Q: An exposed leucine on a strand, with an aspartate beside it, marks this site on a PilZ domain-containing protein from Acidobacteriota. The binder is a nanobody.

Target sequence: MLVGNVILMGDRTSNDDSRGMSVRDRRFCIRYPFASDAVVLDLETGSRTEGVTSDLSMGGIFVCTSKPLPSNTRVRITLTRKDQKLDGLGMVRIVKPRIGMGIEFLDLEQPHYGVLRRWIEQLGKSR

Starting nanobody: DVQLQASGGGSVQAGGSLRLSCVASQNLSNAKFTGWYRQVPGSQRERVALILGRVTDYAGSVEGRFTISRDNAKNSIYLQMNNLKPEDSAVYYCRASYDPDYWGQGTQVTVSS

In silico complex, binder last:
């Protein structure tokens, strides 16, 4: 949930839809004004999954989608917000069926770490 | 503490080939990923090719020309570079990421037109 999202991603308790979801689940799937569009490419199969991000941190993201990829899938992530794009490699750590998936960043393109930090700051201000 | 020793750089003319090697002091199969990066003076280090478990990923600028491979028995990764271009000139670094990251010392590749 917080900075160091690996902890959040390792915790299945972050956890329901708006009626059947816990408070932590609501935080994963609430659309923020600064949410980005996500394209997640499964590097083994070539499958594409699209969604919107939530719970963005320097270590990872949660991607809201009804069709999350399996745990431990290696992926390429493209995040797009307005005119800015962030590309990198990641691994699916947590799967919440029909809700989404938590993805740990493995390696982002170096210029995009600055973009990521700026997006996280904007997300924090919007809350 | 993992030590990485990179080698195989050198000077070639455009269109030529080189093969980089990186030998690790420990088993590379335990890393989250391994691979090659490159850096030109005045620029940030950029990803070239990675092995992540059973899959590989390449920067678009090298796809089709470069091939990364791993030999677990020799604790080594390799980068076969074909059809080299002057823009491929850089110091090439190998990396193994276990949290923390370990880097080789670099090997210079120079491609002249």
């Amino acid at each position: 949930m917080l900075v160091g999202n690996v902890i959040l991603m390792g915790d299945r308790t972050s956890n329901d839809d708006s009626r059947g979801m816990s408070v932590r689940d609501r935080r994963f799937c609430i659309r923020y004004p600064f949410a980005s569009d996500a394209v997640v490419l499964d590097l083994e199969t070539g499958s594409r999954t699209e969604g919107v991000t939530s719970d963005l941190s320097m270590g990872g993201i949660f991607v809201c989608t009804s069709k999350p990829l399996p745990s431990n899938t290696r992926v390429r992530i493209t995040l797009t917000r307005k005119d800015q794009k962030l590309d990198g490699l990641g691994m699916v750590r947590i799967v919440k069926p029909r809700i989404g998936m938590g993805i740990e960043f493995l390696d982002l393109e170096q210029p995009h770490y600055g973009v990521l930090r700026r997006w996280i700051e904007q997300l924090g201000k919007s809350r | 503490d993992v030590q990485l020793q990179a080698s195989g750089g050198g000077s070639v003319q455009a269109g030529g080939s080189l093969r980089l090697s990186c030998v690790a002091s420990q088993n590379l199969s335990n890393a989250k990923f391994t691979g090659w990066y490159r850096q030109v003076p005045g620029s940030q280090r950029e990803r070239v090719a990675l092995i992540l478990g059973r899959v590989t990923d390449y920067a678009g600028s090298v796809e089709g020309r470069f091939t990364i491979s791993r030999d677990n028995a020799k604790n080594s990764i390799y980068l076969q570079m074909n059809n080299l271009k002057p823009e491929d000139s850089a110091v090439y670094y190998c990396r193994a990421s276990y949290d923390p990251d370990y880097w080789g010392q670099g090997t210079q590749v120079t491609v002249s037109s």

How should I read the outcomes?

A: Both the structures and the effects judged at their interfaces are computed, not measured. Each round edits the template, meaning the best design so far. Numbering is sequential along each chain, not an antibody scheme, and residues are the binder's unless marked as the target's.

Q: Is F33L, in CDR1, a gain, a loss or neutral for binding?

A: A large predicted gain, and it becomes the template. Both Phe33 and Leu33 rest against target Leu106. Neighbouring Lys32 gains a backbone hydrogen bond to target Arg74 and contact with target Met91 and Leu106, while Arg47 and Leu50 leave target Leu89. The smaller leucine may let CDR1 settle closer.

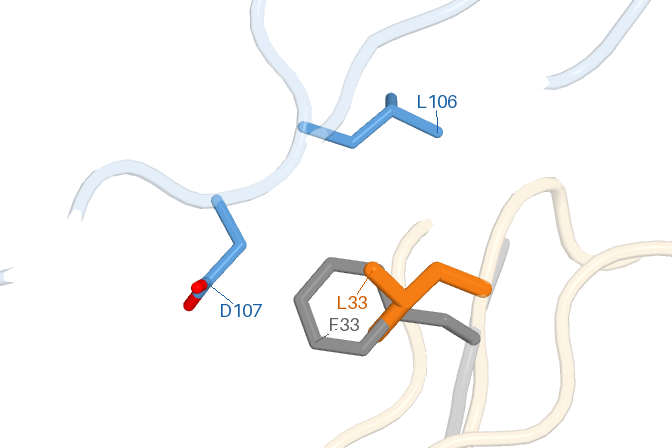
F33L near target Leu106 and Asp107, with the old side chain gray, the new one orange and target residues blue. These views use one predicted model apiece and draw its polar contacts as dashes; the text follows the consensus of the predictions, so the two can differ.

Q: Would V55S with D57I, in CDR2, help or hurt?

A: Help, as modelled, and both carry forward. Val55 lies against target Leu43 and Glu44; serine still touches that leucine and hydrogen-bonds to its backbone. Ile57 trades a salt bridge with target Arg76 for contact with target Leu43, keeping target Leu89. A hydrocarbon side chain plausibly suits these leucines.

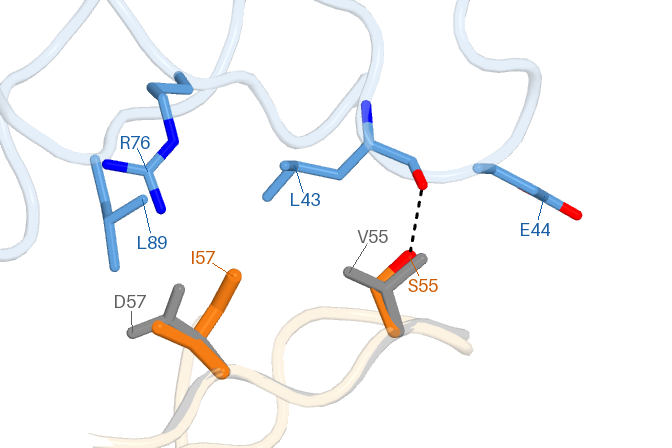
V55S and D57I near target Leu43, Glu44, Arg76 and Leu89, with the old binder laid onto the new pose.

Q: Does L52V with I57D bind more tightly than the template?

A: No, far less tightly in the prediction. The shorter Val52 keeps target Leu43 and Arg74 but loses target Leu89. Asp57 exchanges target Leu43 for the old salt bridge, and the binder shifts. Weakened hydrophobic contact across CDR2 is a likely cause.

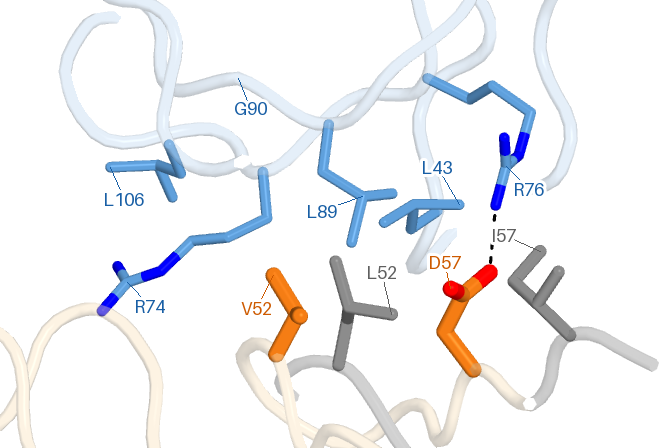
L52V and I57D near target Leu43, Arg74, Arg76 and Leu89.

Q: Does R95I, in CDR3, enhance binding?

A: No, it greatly reduces predicted binding. Arg95 forms a salt bridge with target Asp107 and hydrogen-bonds to the backbone of target Leu106. Isoleucine can do neither, and the binder sits differently, suggesting that arginine anchors it.

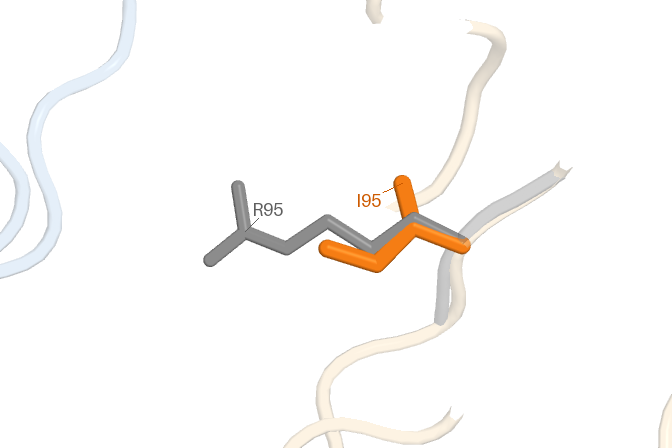
R95I, with the old binder laid onto the new pose and no target residue near enough to draw.

Q: Is S97L with P100N, also in CDR3, a tighter or looser binder?

A: Tighter, by prediction, so this is the new template. Ser97 has no stable partner, whereas Leu97 reaches target Leu106. Neither Pro100 nor Asn100 holds a contact. The binder shifts, and Arg95 loses its hydrogen bond to the target backbone. Covering the leucine may help, but this round does not separate the edits.

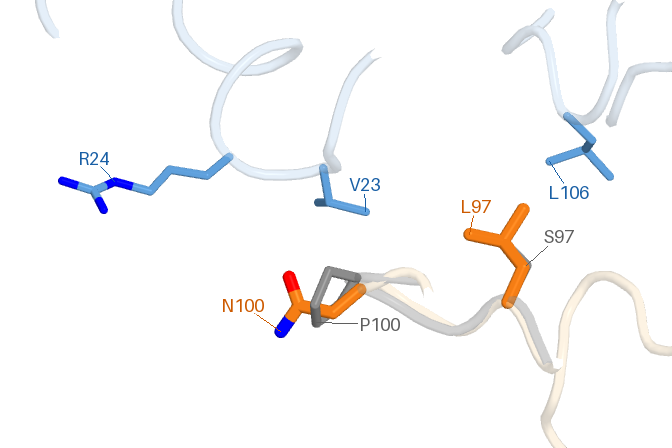
S97L and P100N near target Val23, Arg24 and Leu106.

Q: Assume L97F and Y98W are introduced. Is binding predicted to drop?

A: Yes, sharply. In the template, Leu97 touches target Leu106 and Tyr98 has no lasting contact. The variant cannot be placed reliably, so crowding by the larger rings is only a guess.

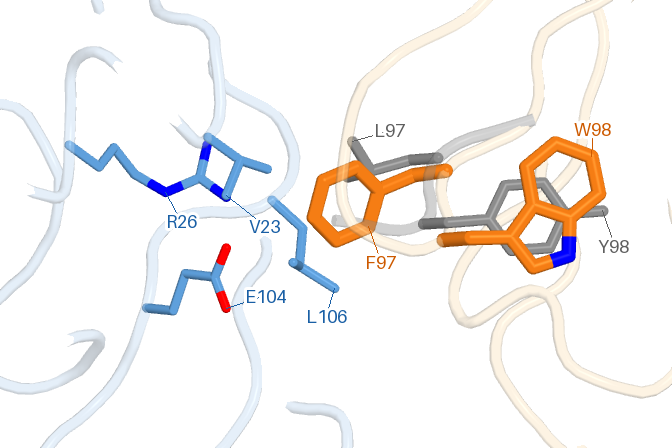
L97F and Y98W laid onto the template's pose, near target Val23, Arg26, Glu104 and Leu106.

Q: How would you label R95Y with L97A: gain, loss or neutral?

A: A large computed loss, with no dependable binding arrangement. Tyrosine lacks the charge that pairs with target Asp107, and alanine is probably too short to reach target Leu106. Either could be responsible.

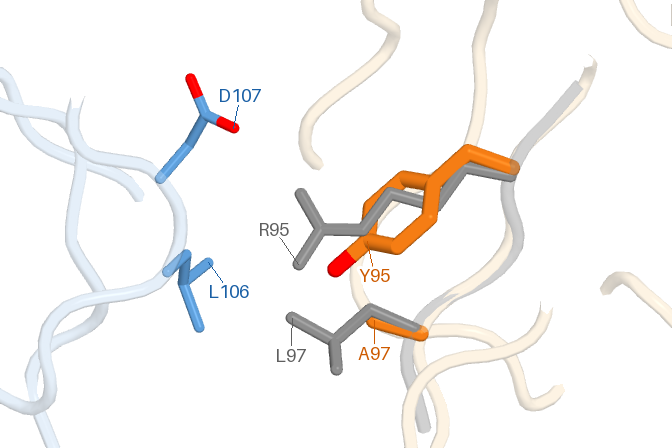
R95Y and L97A laid onto the template's pose, near target Leu106 and Asp107.

Q: Would I57F help or hurt the interaction?

A: Hurt, the prediction says. Ile57 touches target Leu43, while phenylalanine meets target Leu89 instead. The binder shifts, giving framework Arg47 new hydrogen bonds but taking Leu33 off target Leu106. Shape seems to matter here as well as hydrophobicity.

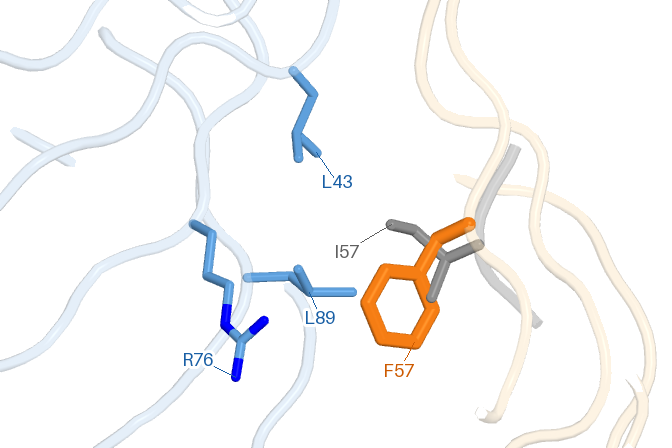
I57F near target Leu43, Arg76 and Leu89.

Q: With G53D in CDR2 and D99M in CDR3, does the nanobody bind more tightly?

A: No, about as tightly, as modelled, so the template stays. Gly53 only grazes target Arg74. Asp53 leans on it but also nears the like charge of target Glu44, and Arg54 loses packing there as the binder shifts. These effects may cancel. Position 99 holds no contact either way.

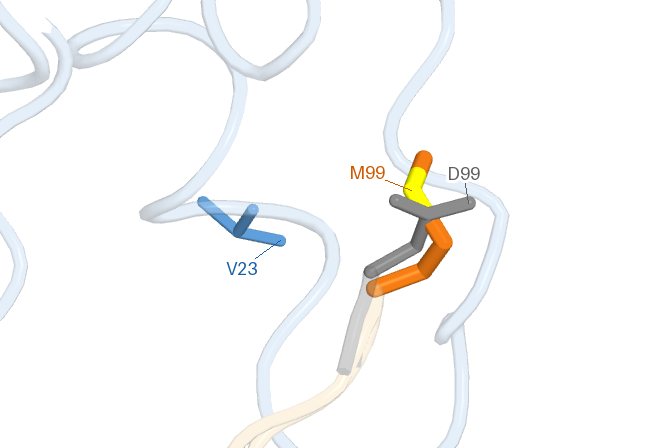
D99M near target Val23.

Q: Does L52E with D99W enhance binding?

A: No, expected binding falls steeply, and the variant's placement is uncertain. Leu52 lies against target Arg74 and Leu89, while Asp99 has no steady partner. Putting a charge beside the target leucine could be costly, though tryptophan may contribute too.

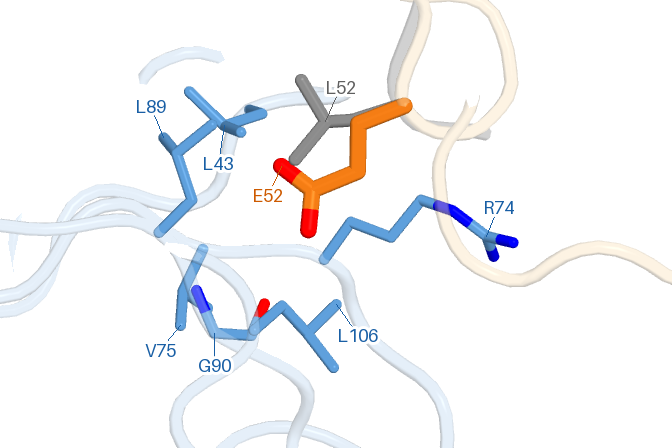
L52E near target Leu43, Arg74 and Leu89.

Q: Relative to the template, is A31D with K32L, in CDR1, tighter or looser?

A: Much looser, by prediction. The backbones of Ala31 and Lys32 hydrogen-bond to target Arg74. Lys32 also lies along target Met91 and Leu106 and pairs with target Glu104. Leucine cannot form that salt bridge, but no trustworthy structure shows what else changes.

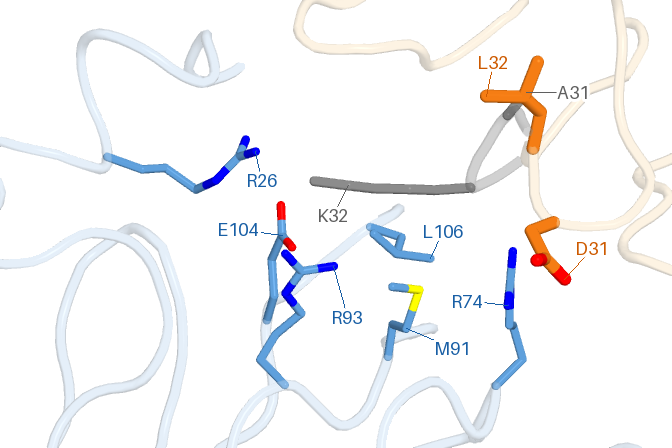
A31D and K32L laid onto the template's pose, near target Arg74, Met91, Glu104 and Leu106.

Q: Suppose S55V and I57D go in. Is binding predicted to drop?

A: Yes, it is predicted to drop. Val55 touches target Leu43 and Glu44 but lacks serine's hydrogen bonds to their backbones. Asp57 leaves target Leu43 to pair with target Arg76. The binder shifts, and Arg47 loses contacts, including its salt bridge to target Asp107.

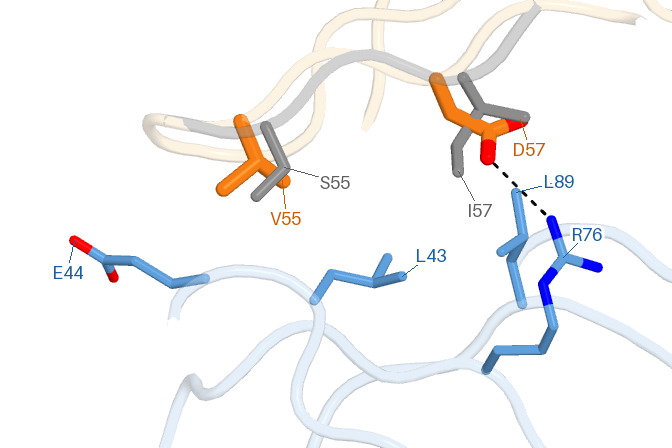
S55V and I57D near target Leu43, Glu44, Arg76 and Leu89.

Q: Is L50R with R95H a gain, a loss or neutral?

A: A heavy predicted loss, leaving the binding geometry unresolved. Leu50, in CDR2, only skims target Leu89 and Asp107, and arginine may fit poorly there. Histidine, shorter and mostly uncharged, is unlikely to replace Arg95's salt bridge to target Asp107.

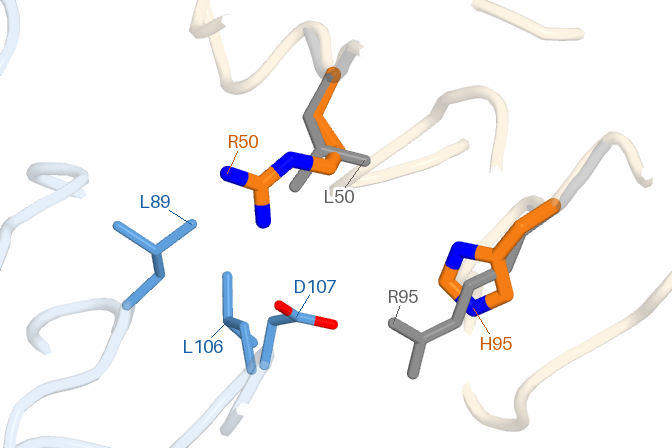
L50R and R95H laid onto the template's pose, near target Leu89, Leu106 and Asp107.

Q: Would K32I with N100D help or hurt?

A: Hurt, as computed. Ile32 keeps contact with target Met91 and Leu106 and removes a like charge near target Arg93, but forfeits the salt bridge to target Glu104. Ala31 and Ser55 also lose hydrogen bonds. Position 100 still has no stable partner, which points toward the lysine without isolating it.

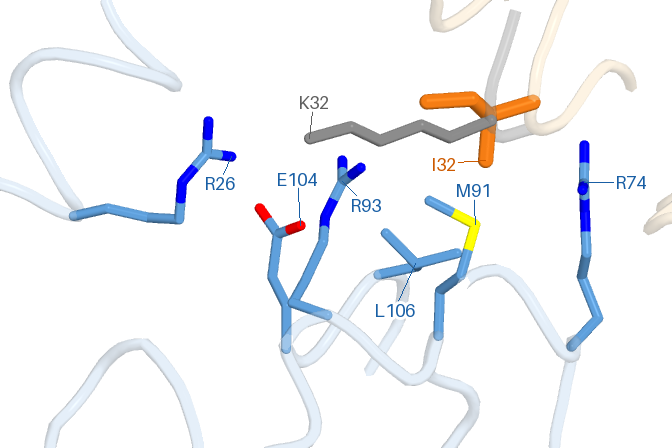
K32I near target Met91, Arg93, Glu104 and Leu106.

Q: Does L97W with N100T bind more tightly than the template?

A: No, far less tightly by prediction, and no convincing complex emerges. Leu97 rests on target Leu106, while Asn100 holds no contact. Tryptophan may fit that spot poorly, but its effect is not separated from threonine's.

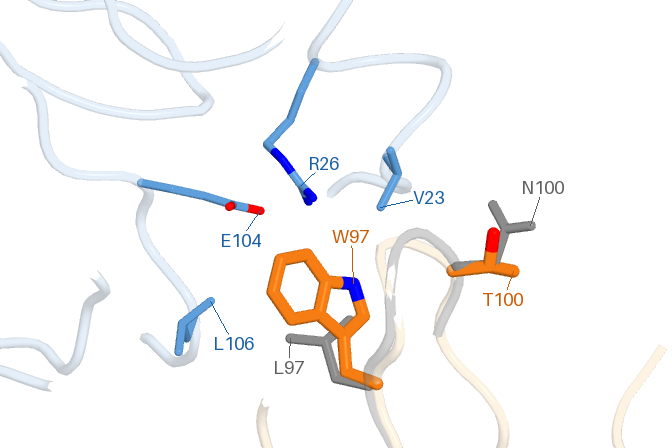
L97W and N100T laid onto the template's pose, near target Val23, Arg26, Glu104 and Leu106.

Q: Does I57D alone enhance binding?

A: No, it reduces modelled binding. Aspartate pairs with target Arg76 and touches target Leu89 but leaves target Leu43, while Arg47 loses its packing on target Leu89 and its salt bridge to target Asp107. The new charge pair apparently does not repay those losses.

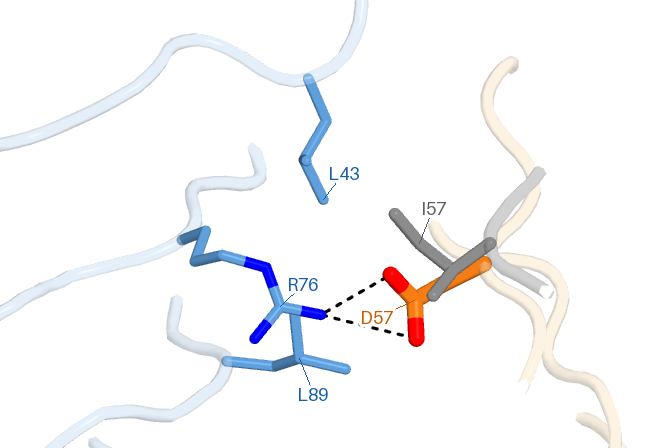
I57D near target Leu43, Arg76 and Leu89.

Q: Which design comes out best?

A: The template from round five, carrying F33L, V55S, D57I, S97L and P100N. It is predicted to bind far better than the start, with a confidently modelled interface.

Final sequence: DVQLQASGGGSVQAGGSLRLSCVASQNLSNAKLTGWYRQVPGSQRERVALILGRSTIYAGSVEGRFTISRDNAKNSIYLQMNNLKPEDSAVYYCRALYDNDYWGQGTQVTVSS

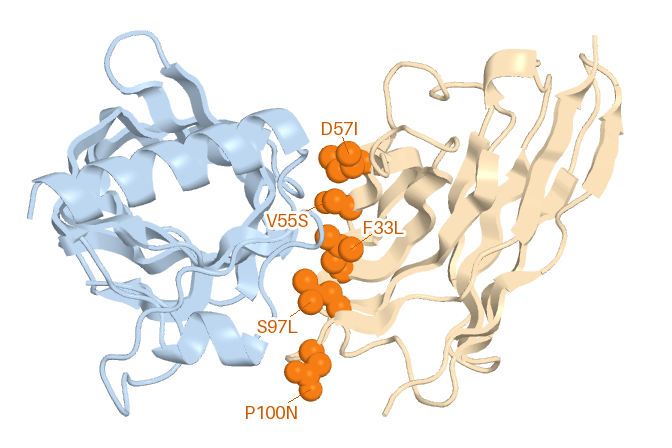
The final complex, with the target pale blue, the binder pale orange and side chains that differ from the start as orange spheres.

Q: So what does this target want from a binder?

A: The predictions favor medium-sized aliphatic side chains on its leucines: Leu33 and Leu97 on target Leu106, Leu52 on target Leu89, and Ile57 on target Leu43. Around them, they favor positive charges, with Lys32 at target Glu104 and Arg95 and Arg47 at target Asp107, plus a small hydrogen-bond donor, Ser55, against the target's loop backbone. Single edits support the choices at 33, 57 and 95; the rest depend on paired edits or contacts alone.

They argue against removing the charge at 32 or 95, placing aromatic rings at 33, 57 or 97, shortening 52 or 97, or putting an acid at 52 or 57, even where a target arginine offers a salt bridge.